Binder design against a Methylobacterium resolvase/invertase-type recombinase domain

The chemical problem at this site is to cover a leucine-rich helical surface while accommodating the hydroxyl groups and charges scattered across it. The target is a resolvase/invertase-type recombinase catalytic domain-containing protein from Methylobacterium, possibly just one domain of it. Nothing here is measured: structures are modelled, and each effect on binding is a computational judgement of the modelled interface.

Target sequence: MSFIVTARHTARDVSFQRGSMLAALEQALTLVSSGMEGVLIRDSSGRSHTPAEFSRALLDARTGKETARPISRAA

Starting binder, 94 residues: DYYRFFRENKEARELLEELKRMFRNGEYDAIDILALLSQVILIIAEEARRHRSKSLERLARIFLREFRKFARAAESGSIKEVAEEFLRFLEKLA

Structure prediction before any mutation:
């Protein structure tokens, strides 16, 4: 499971690979706090999140209320 | 100075109050703390960019330092001590 944290830095893009949600979030916060633009976190499915969306997903995940309860459907 | 930011930004203030409530009640879930801290950092950093404020830039870095402390404390099991120290700081911010 891996996350790619990207941002624009002057004339080039920067990219960091991280092995956990928290490590990816920390890297994203570092980039944002240093004033970088376009900071995104790409998850293992290829979906990109803003740091704010990623942080919110962490909160939702901790409660378990966003778990796949419907996965036990009779399908 | 930092008081003013939290007085004027309701979203950031509500997040700060939630952190204070968690710490006062002994609620030390690392994920909750880190997610709330990240949200506060993001709000501060955005306002720092909008207003070109070095004071808010410094505030964002202070909260990022605390984020890192909690991330390490979560691994070592020392969250309570970090939270008690940070609560004293948060009480100053109102």
């Amino acid at each position: 499971m891996s996350f790619i944290v990207t941002a624009r830095h002057t004339a080039r893009d920067v990219s960091f690979q991280r092995g956990s949600m928290l490590a990816a979030l920390e890297q994203a916060l570092t980039l944002v706090s240093s004033g970088m633009e376009g900071v995104l976190i790409r998850d293992s499915s290829g979906r990109s999140h803003t740091p704010a969306e990623f942080s919110r997903a962490l909160l939702d995940a901790r409660t378990g209320k966003e778990t796949a309860r419907p996965i036990s459907r009779a399908a | 100075d930092y008081y003013r930011f939290f007085r004027e930004n309701k979203e950031a203030r509500e997040l700060l109050e939630e952190l204070k409530r968690m710490f006062r009640n002994g609620e030390y879930d690392a994920i909750d703390i880190l997610a709330l801290l990240s949200q506060v950092i993001l709000i501060i950093a955005e306002e720092a960019r909008r207003h070109r404020s070095k004071s808010l830039e410094r505030l964002a870095r202070i909260f990022l330092r605390e984020f890192r402390k909690f991330a390490r404390a979560a691994e070592s099991g020392s969250i309570k001590e970090v939270a008690e120290e940070f609560l004293r700081f948060l009480e100053k911010l109102a």

The binder meets the target with its third and fourth helices. Each variant makes swaps in the incumbent, the best design so far, and is compared with it. Residues belong to the binder unless marked as the target's.

The first variant combines p.Leu34Glu and p.Leu42Glu on helix 3. Leu34 rests against target Leu22, and Leu42 against target Leu29, Val32, Pro51 and Ala52. Computed binding goes down sharply. Glu34 still meets target Leu22, but Glu42 loses target Leu29 and Val32, although it hydrogen-bonds to the backbone of target Ala52. Carboxylates are costly to strip of water, and these nonpolar surroundings probably offer little in return.

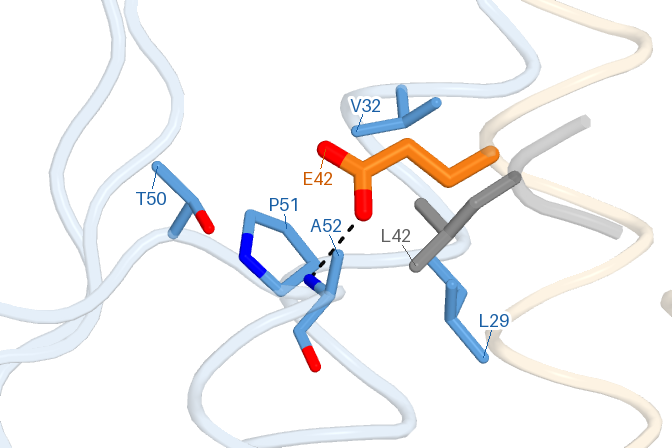
Close-up of p.Leu42Glu beside target Leu29, Val32, Thr50, Pro51 and Ala52, with the old side chain gray, the new one orange and the target's residues blue. Here and below, any dashes link polar atoms that lie close in one sampled model; the text counts only contacts that most of the models share.

Another variant pairs p.Leu42Phe, at that same nonpolar patch, with p.Leu64Ile on helix 4, where the leucine touches target Leu29 and Thr30. It is a much poorer predicted binder. Phe42 keeps only target Val32 and Ala52, and Ile64 merely grazes the surface. Both swaps preserve hydrophobicity yet loosen the hold on target Leu29, which suggests that shape matters too.

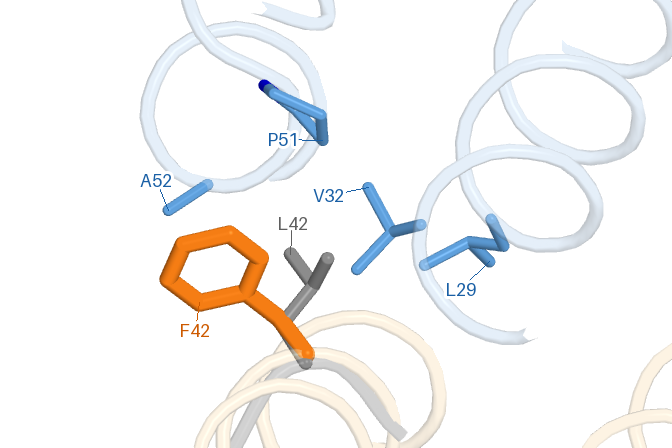
p.Leu42Phe with target Leu29, Val32, Pro51 and Ala52.

The swaps p.Leu36Asn and p.Ala60Lys alter residues that only brush target Leu59 and Ser33, respectively. They are predicted to be tolerated, and the starting design remains the incumbent. Asn36 stays marginal, while Lys60 lies against target Ser33 and hydrogen-bonds to its backbone. Such an exposed bond may do little more than replace one to water.

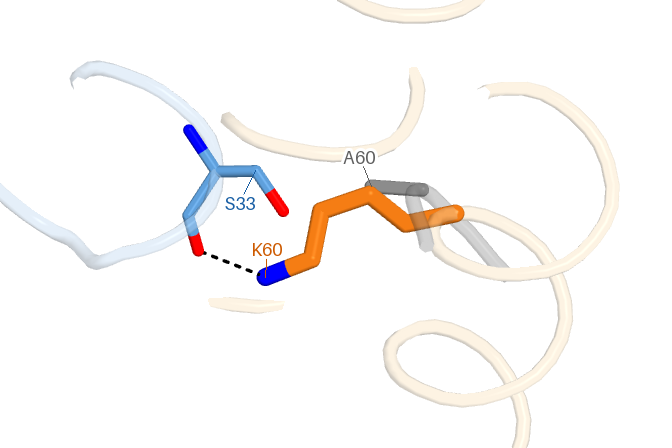
p.Ala60Lys with target Ser33.

Next come p.Ile31Phe and p.Leu42Trp. Ile31 contacts target Leu22, Leu58 and Arg62, and Leu42 occupies its patch between target Leu29 and Pro51. The variant comes out behind in the prediction. Phe31 retains only target Arg62, and Trp42 gains target Thr50 but gives up target Leu29. Both rings seem to fit the target's leucines less well than the branched chains they replace.

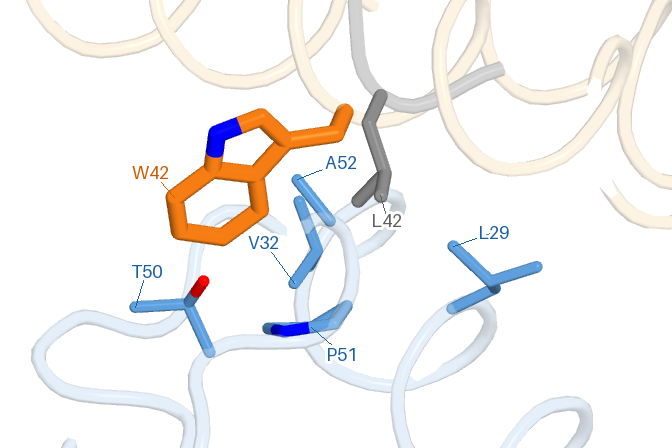
p.Leu42Trp with target Leu29, Val32, Thr50, Pro51 and Ala52.

In p.Ala45Phe with p.Ala71His, one alanine touches target Val32 from helix 3 and the other, on helix 4, has no steady contact. The pair is predicted to be advantageous and is carried forward in a new incumbent. Phe45 covers target Val32 and Ser33, while His71 reaches target Leu22 and Ala23 and hydrogen-bonds to target Glu26. Elsewhere, Leu36 settles against target Leu59, and Arg61 bonds to the backbone of target Ser33. Both swaps plausibly fill space that alanine leaves empty, though their shares cannot be separated.

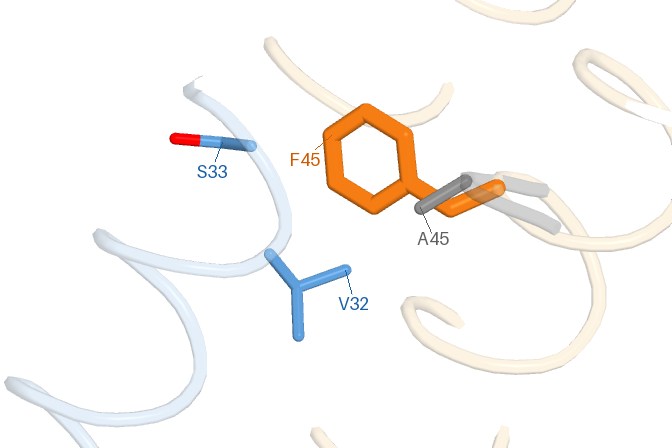
p.Ala45Phe with target Val32 and Ser33.

On this background, p.Ala35Gln is combined with p.Leu64Thr. Ala35 touches target Leu59 and has a backbone hydrogen bond with target Ser55, while Leu64 lies against target Leu29. Computed binding goes down. Gln35 keeps the alanine's contacts and Thr64 adds a hydrogen bond to target Ser33, but Gln39 loses its bond to target Ser55 and the recent gains at Leu36 and Arg61 disappear. Crowding at position 35 or thinner nonpolar cover at 64 could be responsible.

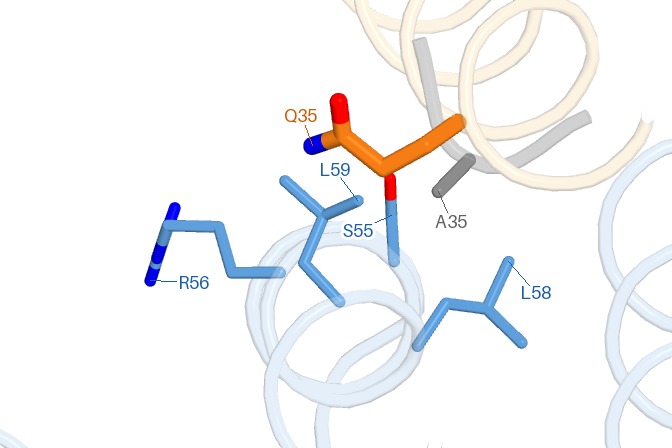
p.Ala35Gln with target Ser55, Arg56, Leu58 and Leu59.

The same alanine changes in p.Ala35Thr, this time with p.Arg68Asn. From helix 4, Arg68 lies along target Glu26, forms a salt bridge with it and hydrogen-bonds to target Thr30. This variant falls far behind in the prediction. Thr35 preserves the alanine's contacts, but Asn68 scarcely reaches target Glu26, and His71 slips off target Ala23. Asparagine looks too short for the job, although a branched residue at 35 may also cost something.

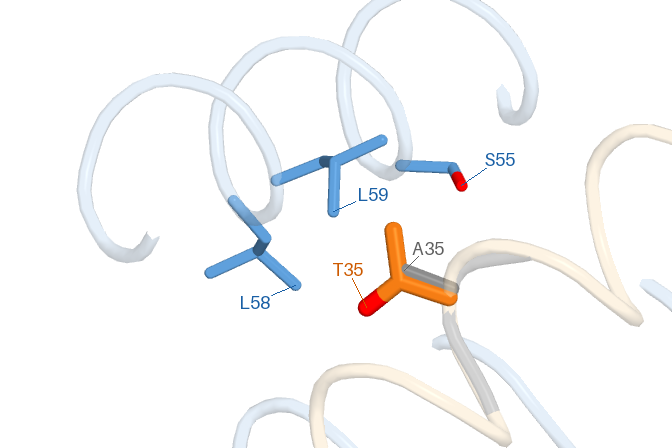
p.Ala35Thr with target Ser55, Leu58 and Leu59.

Two helix 3 swaps follow, p.Asp32Lys and p.Phe45Leu. Asp32 makes only glancing contact with target Leu59 and Arg62, and Phe45 covers target Val32 and Ser33. The result is a better predicted binder and becomes the incumbent, retaining His71. Lys32 lies against target Leu59 and Thr63, Leu45 keeps the phenylalanine's partners, and Asp29, in the loop before helix 3, moves against target Arg62. The Arg61 hydrogen bond is lost. Lysine's long hydrocarbon stem may suit this edge better than a short acid, though leucine may also contribute.

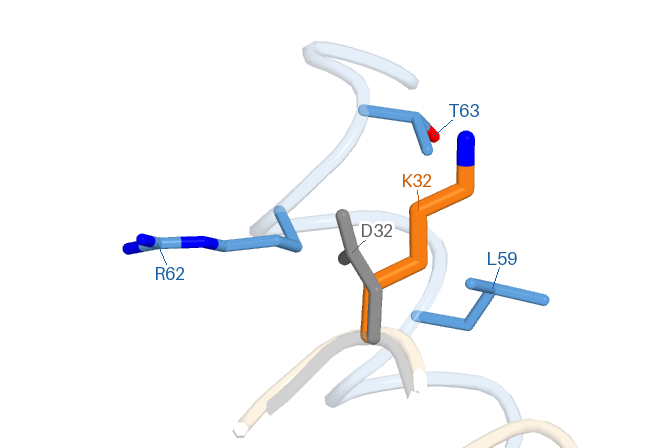
p.Asp32Lys with target Leu59, Arg62 and Thr63.

The neighbouring swaps p.Ser38Gln and p.Gln39Tyr replace residues that both hydrogen-bond to target Ser55, with Ser38 also nestled against target Leu25 and Leu29. They are predicted to be severely damaging. Gln38 spreads to target Pro51, Tyr39 meets target Ala52 and Arg56, and neither hydrogen bond survives. The added bulk in the middle of the interface probably disturbs a close fit.

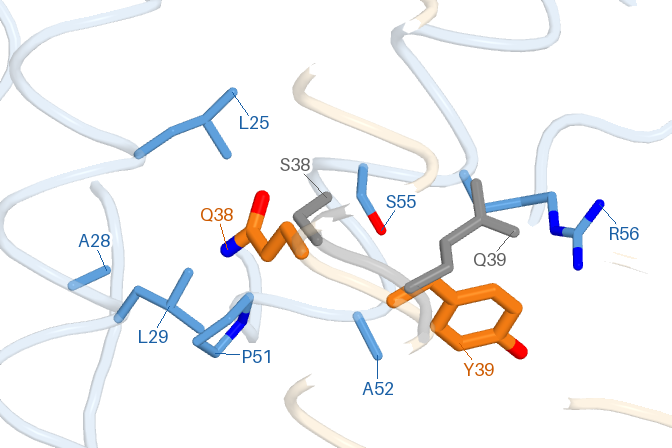
p.Ser38Gln and p.Gln39Tyr with target Leu25, Ala28, Leu29, Pro51, Ala52, Ser55 and Arg56.

Two arginines change in p.Arg49Val and p.Arg68Tyr. Arg49 has no steady partner, while Arg68 in this incumbent lies along target Glu26 and hydrogen-bonds to target Thr30. The prediction is essentially level, so neither swap is kept. Val49 stays clear of the target, and Tyr68 reproduces both of the arginine's interactions. Taken with the asparagine variant, this suggests that reach and hydrogen bonding matter more at 68 than positive charge.

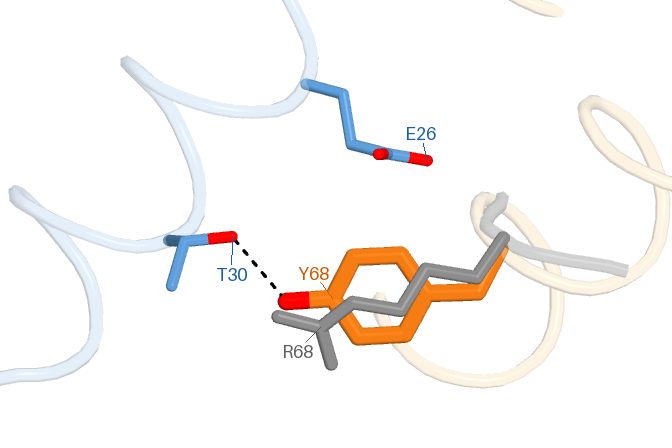
p.Arg68Tyr with target Glu26 and Thr30.

With p.Arg49Glu and p.Arg61Leu, the same unengaged arginine is replaced along with one that now only skims target Ser33. Computed binding hardly moves, and the incumbent stays. Glu49 finds no partner and Leu61 remains marginal. Both positions appear too peripheral for their charge to count for much.

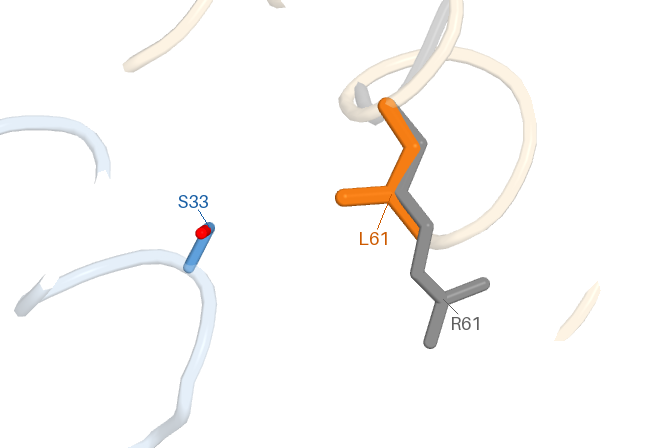
p.Arg61Leu with target Ser33.

The next variant carries p.Asp29Trp and p.Phe67Met. Asp29 forms a salt bridge with target Arg62, and Phe67 on helix 4 spans target Leu25, Glu26 and Leu29. It is a poorer predicted binder. Trp29 makes no steady contact, whereas Met67 keeps the ring's partners. Lys32 also leaves target Leu59, and both Ala35 and Ser38 lose their hydrogen bonds to target Ser55. The missing salt bridge or a more flexible side chain at 67 could explain the loss.

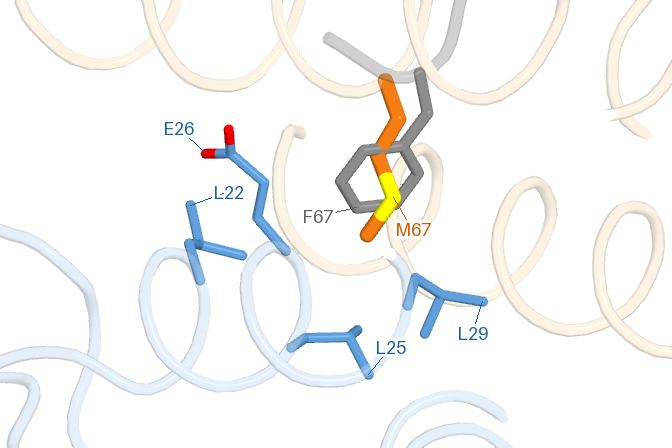
p.Phe67Met with target Leu22, Leu25, Glu26 and Leu29.

Here p.Leu42Trp returns, alongside p.Lys32Met. Leu42 touches target Leu29, Val32, Pro51 and Ala52, and Lys32 touches target Leu59 and Thr63. The combination is predicted to be damaging. Met32 keeps the lysine's contacts and adds target Arg62, but Trp42 again misses target Leu29, and Ser38 loses that leucine too. The repeated pattern makes tryptophan the likelier cause, without isolating it.

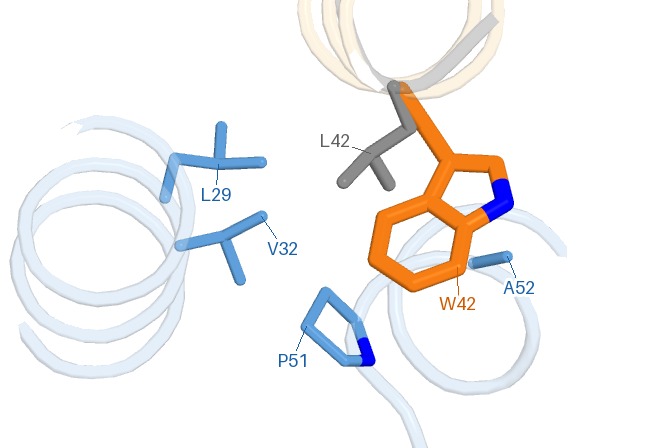
p.Leu42Trp with target Leu29, Val32, Pro51 and Ala52.

The swaps p.Asp29Asn and p.Phe67Ser revisit the salt bridge to target Arg62 and the ring over target Leu25, Glu26 and Leu29. Computed binding goes down. Asn29 only brushes target Arg62, and Ser67 has just a faint contact with target Leu29. The Ala35 and Ser38 bonds to target Ser55 vanish, as does the His71 bond to target Glu26. Lost charge pairing and lost nonpolar cover are both plausible causes, and because positions 29 and 67 again change together, they cannot be told apart.

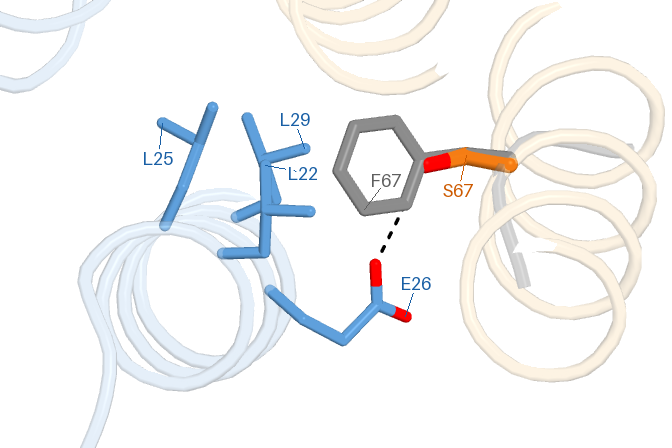
p.Phe67Ser with target Leu22, Leu25, Glu26 and Leu29.

Another pairing is p.Ser38Leu with p.His71Met. Ser38 sits among target Leu25, Leu29 and Ser55, while His71 touches target Leu22 and Ala23 and bonds to target Glu26. It comes out far behind in the prediction. Leu38 gains target Pro51 but loses target Leu25, neither new side chain keeps its predecessor's hydrogen bond, and Leu42 comes away from target Leu29. Even a hydrophobic residue seems to crowd position 38, though losing the histidine may add to the cost.

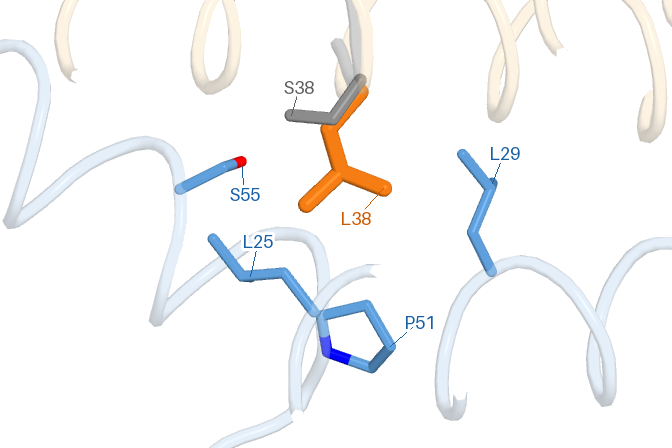
p.Ser38Leu with target Leu25, Leu29, Pro51 and Ser55.

In p.Ser38Ala with p.Leu59Ala, the serine sheds the hydroxyl that bonds to target Ser55, and a helix 4 leucine with no steady target contact is trimmed. The pair is predicted to be tolerated, leaving the incumbent in place. Ala38 still touches target Leu25 and Leu29, and Ala59 stays out of contact. The bonds from Ala35 and Gln39 to target Ser55 disappear along with the serine's. This implies that the hydrogen bonds are dispensable and that small size is what counts at 38.

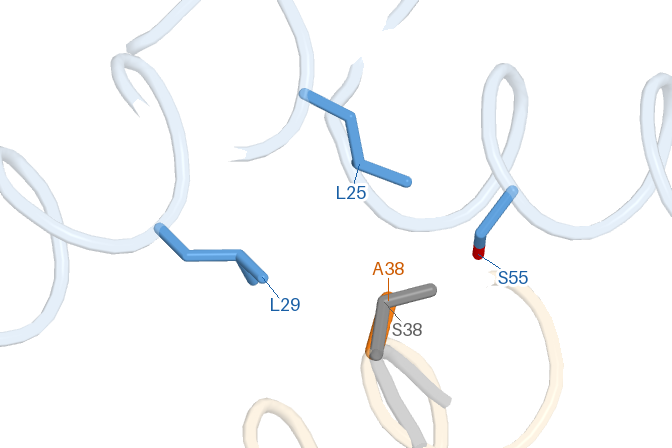
p.Ser38Ala with target Leu25, Leu29 and Ser55.

The combination of p.Lys32Arg and p.Ser38Tyr changes the lysine on target Leu59 and Thr63 and the serine beside target Leu25, Leu29 and Ser55. Computed binding drops steeply. Arg32 keeps only target Leu59. Tyr38 touches all the serine's neighbours and hydrogen-bonds to the backbone of target Pro51, so it is not short of contacts. As with glutamine and leucine, the likely trouble is too much volume in a tight space.

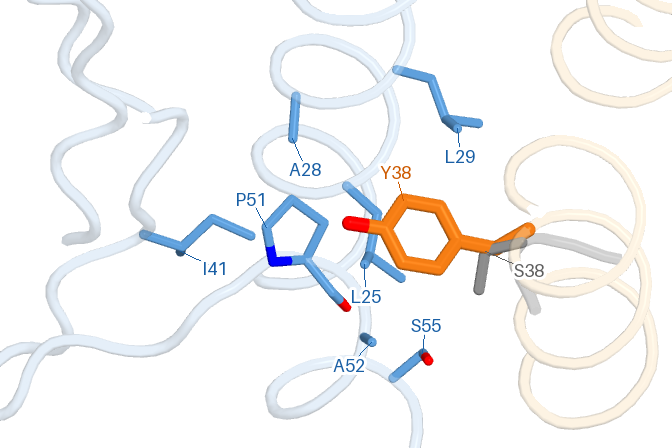
p.Ser38Tyr with target Leu25, Ala28, Leu29, Ile41, Pro51, Ala52 and Ser55.

With p.Lys32Ser and p.Leu34Tyr, the residues replaced are the lysine against target Leu59 and Thr63 and the leucine against target Leu22. The variant is a far poorer predicted binder. Ser32 abandons both partners for target Arg62, while Asp29 and Ile31 lose that arginine, salt bridge included. Tyr34 still touches target Leu22. A shortened side chain at 32, a bulkier one at 34, or both may unsettle this end of the interface.

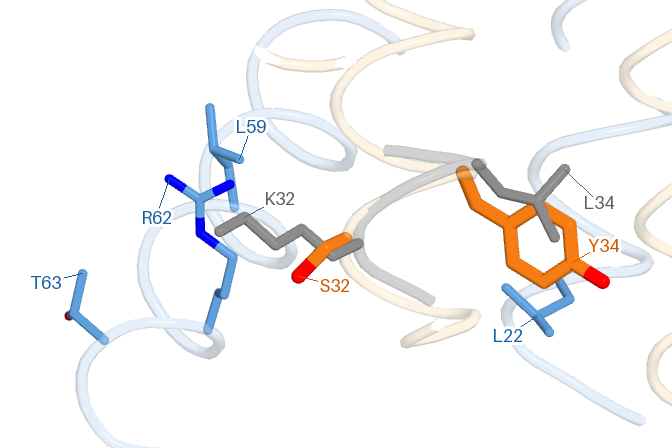
p.Lys32Ser and p.Leu34Tyr with target Leu22, Leu59, Arg62 and Thr63.

The best design overall is therefore the incumbent carrying p.Asp32Lys, p.Ala45Leu and p.Ala71His. It is a better predicted binder than the start, and its interface is modelled with confidence.

Final sequence: DYYRFFRENKEARELLEELKRMFRNGEYDAIKILALLSQVILIILEEARRHRSKSLERLARIFLREFRKFHRAAESGSIKEVAEEFLRFLEKLA

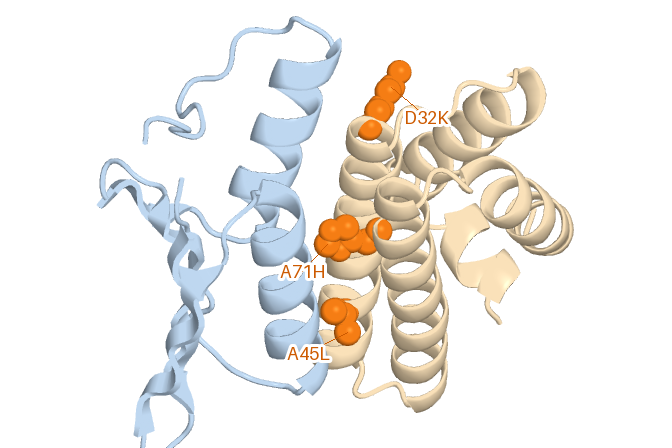
The whole final complex, with the target pale blue, the binder pale orange and the side chains that differ from the start as orange spheres.

The predictions favor a close nonpolar fit around target Leu29, supplied by Ile41, Leu42, Leu64 and Phe67, with Leu34 covering target Leu22. Leucine is preferred at 42, where every replacement tried loses target Leu29. Position 38 calls for serine or alanine, and the variants with anything larger than alanine at 35 also fall behind.

Around that centre, the predictions favor side chains long enough to reach the target: leucine at 45 over target Val32 and Ser33, lysine at 32 along target Leu59 and Thr63, histidine at 71 beside target Glu26, and arginine or tyrosine at 68 extending to target Thr30. Asp29 opposite target Arg62 and Ile31 beside it appear worth keeping, while binder positions 36, 49, 59, 60 and 61 seem permissive. Since every swap comes with a partner, these preferences are inferences. The things to avoid are acids on the nonpolar face, rings at 42, bulk at 38, a short side chain at 68, and extra hydrogen bonds gained at the expense of fit.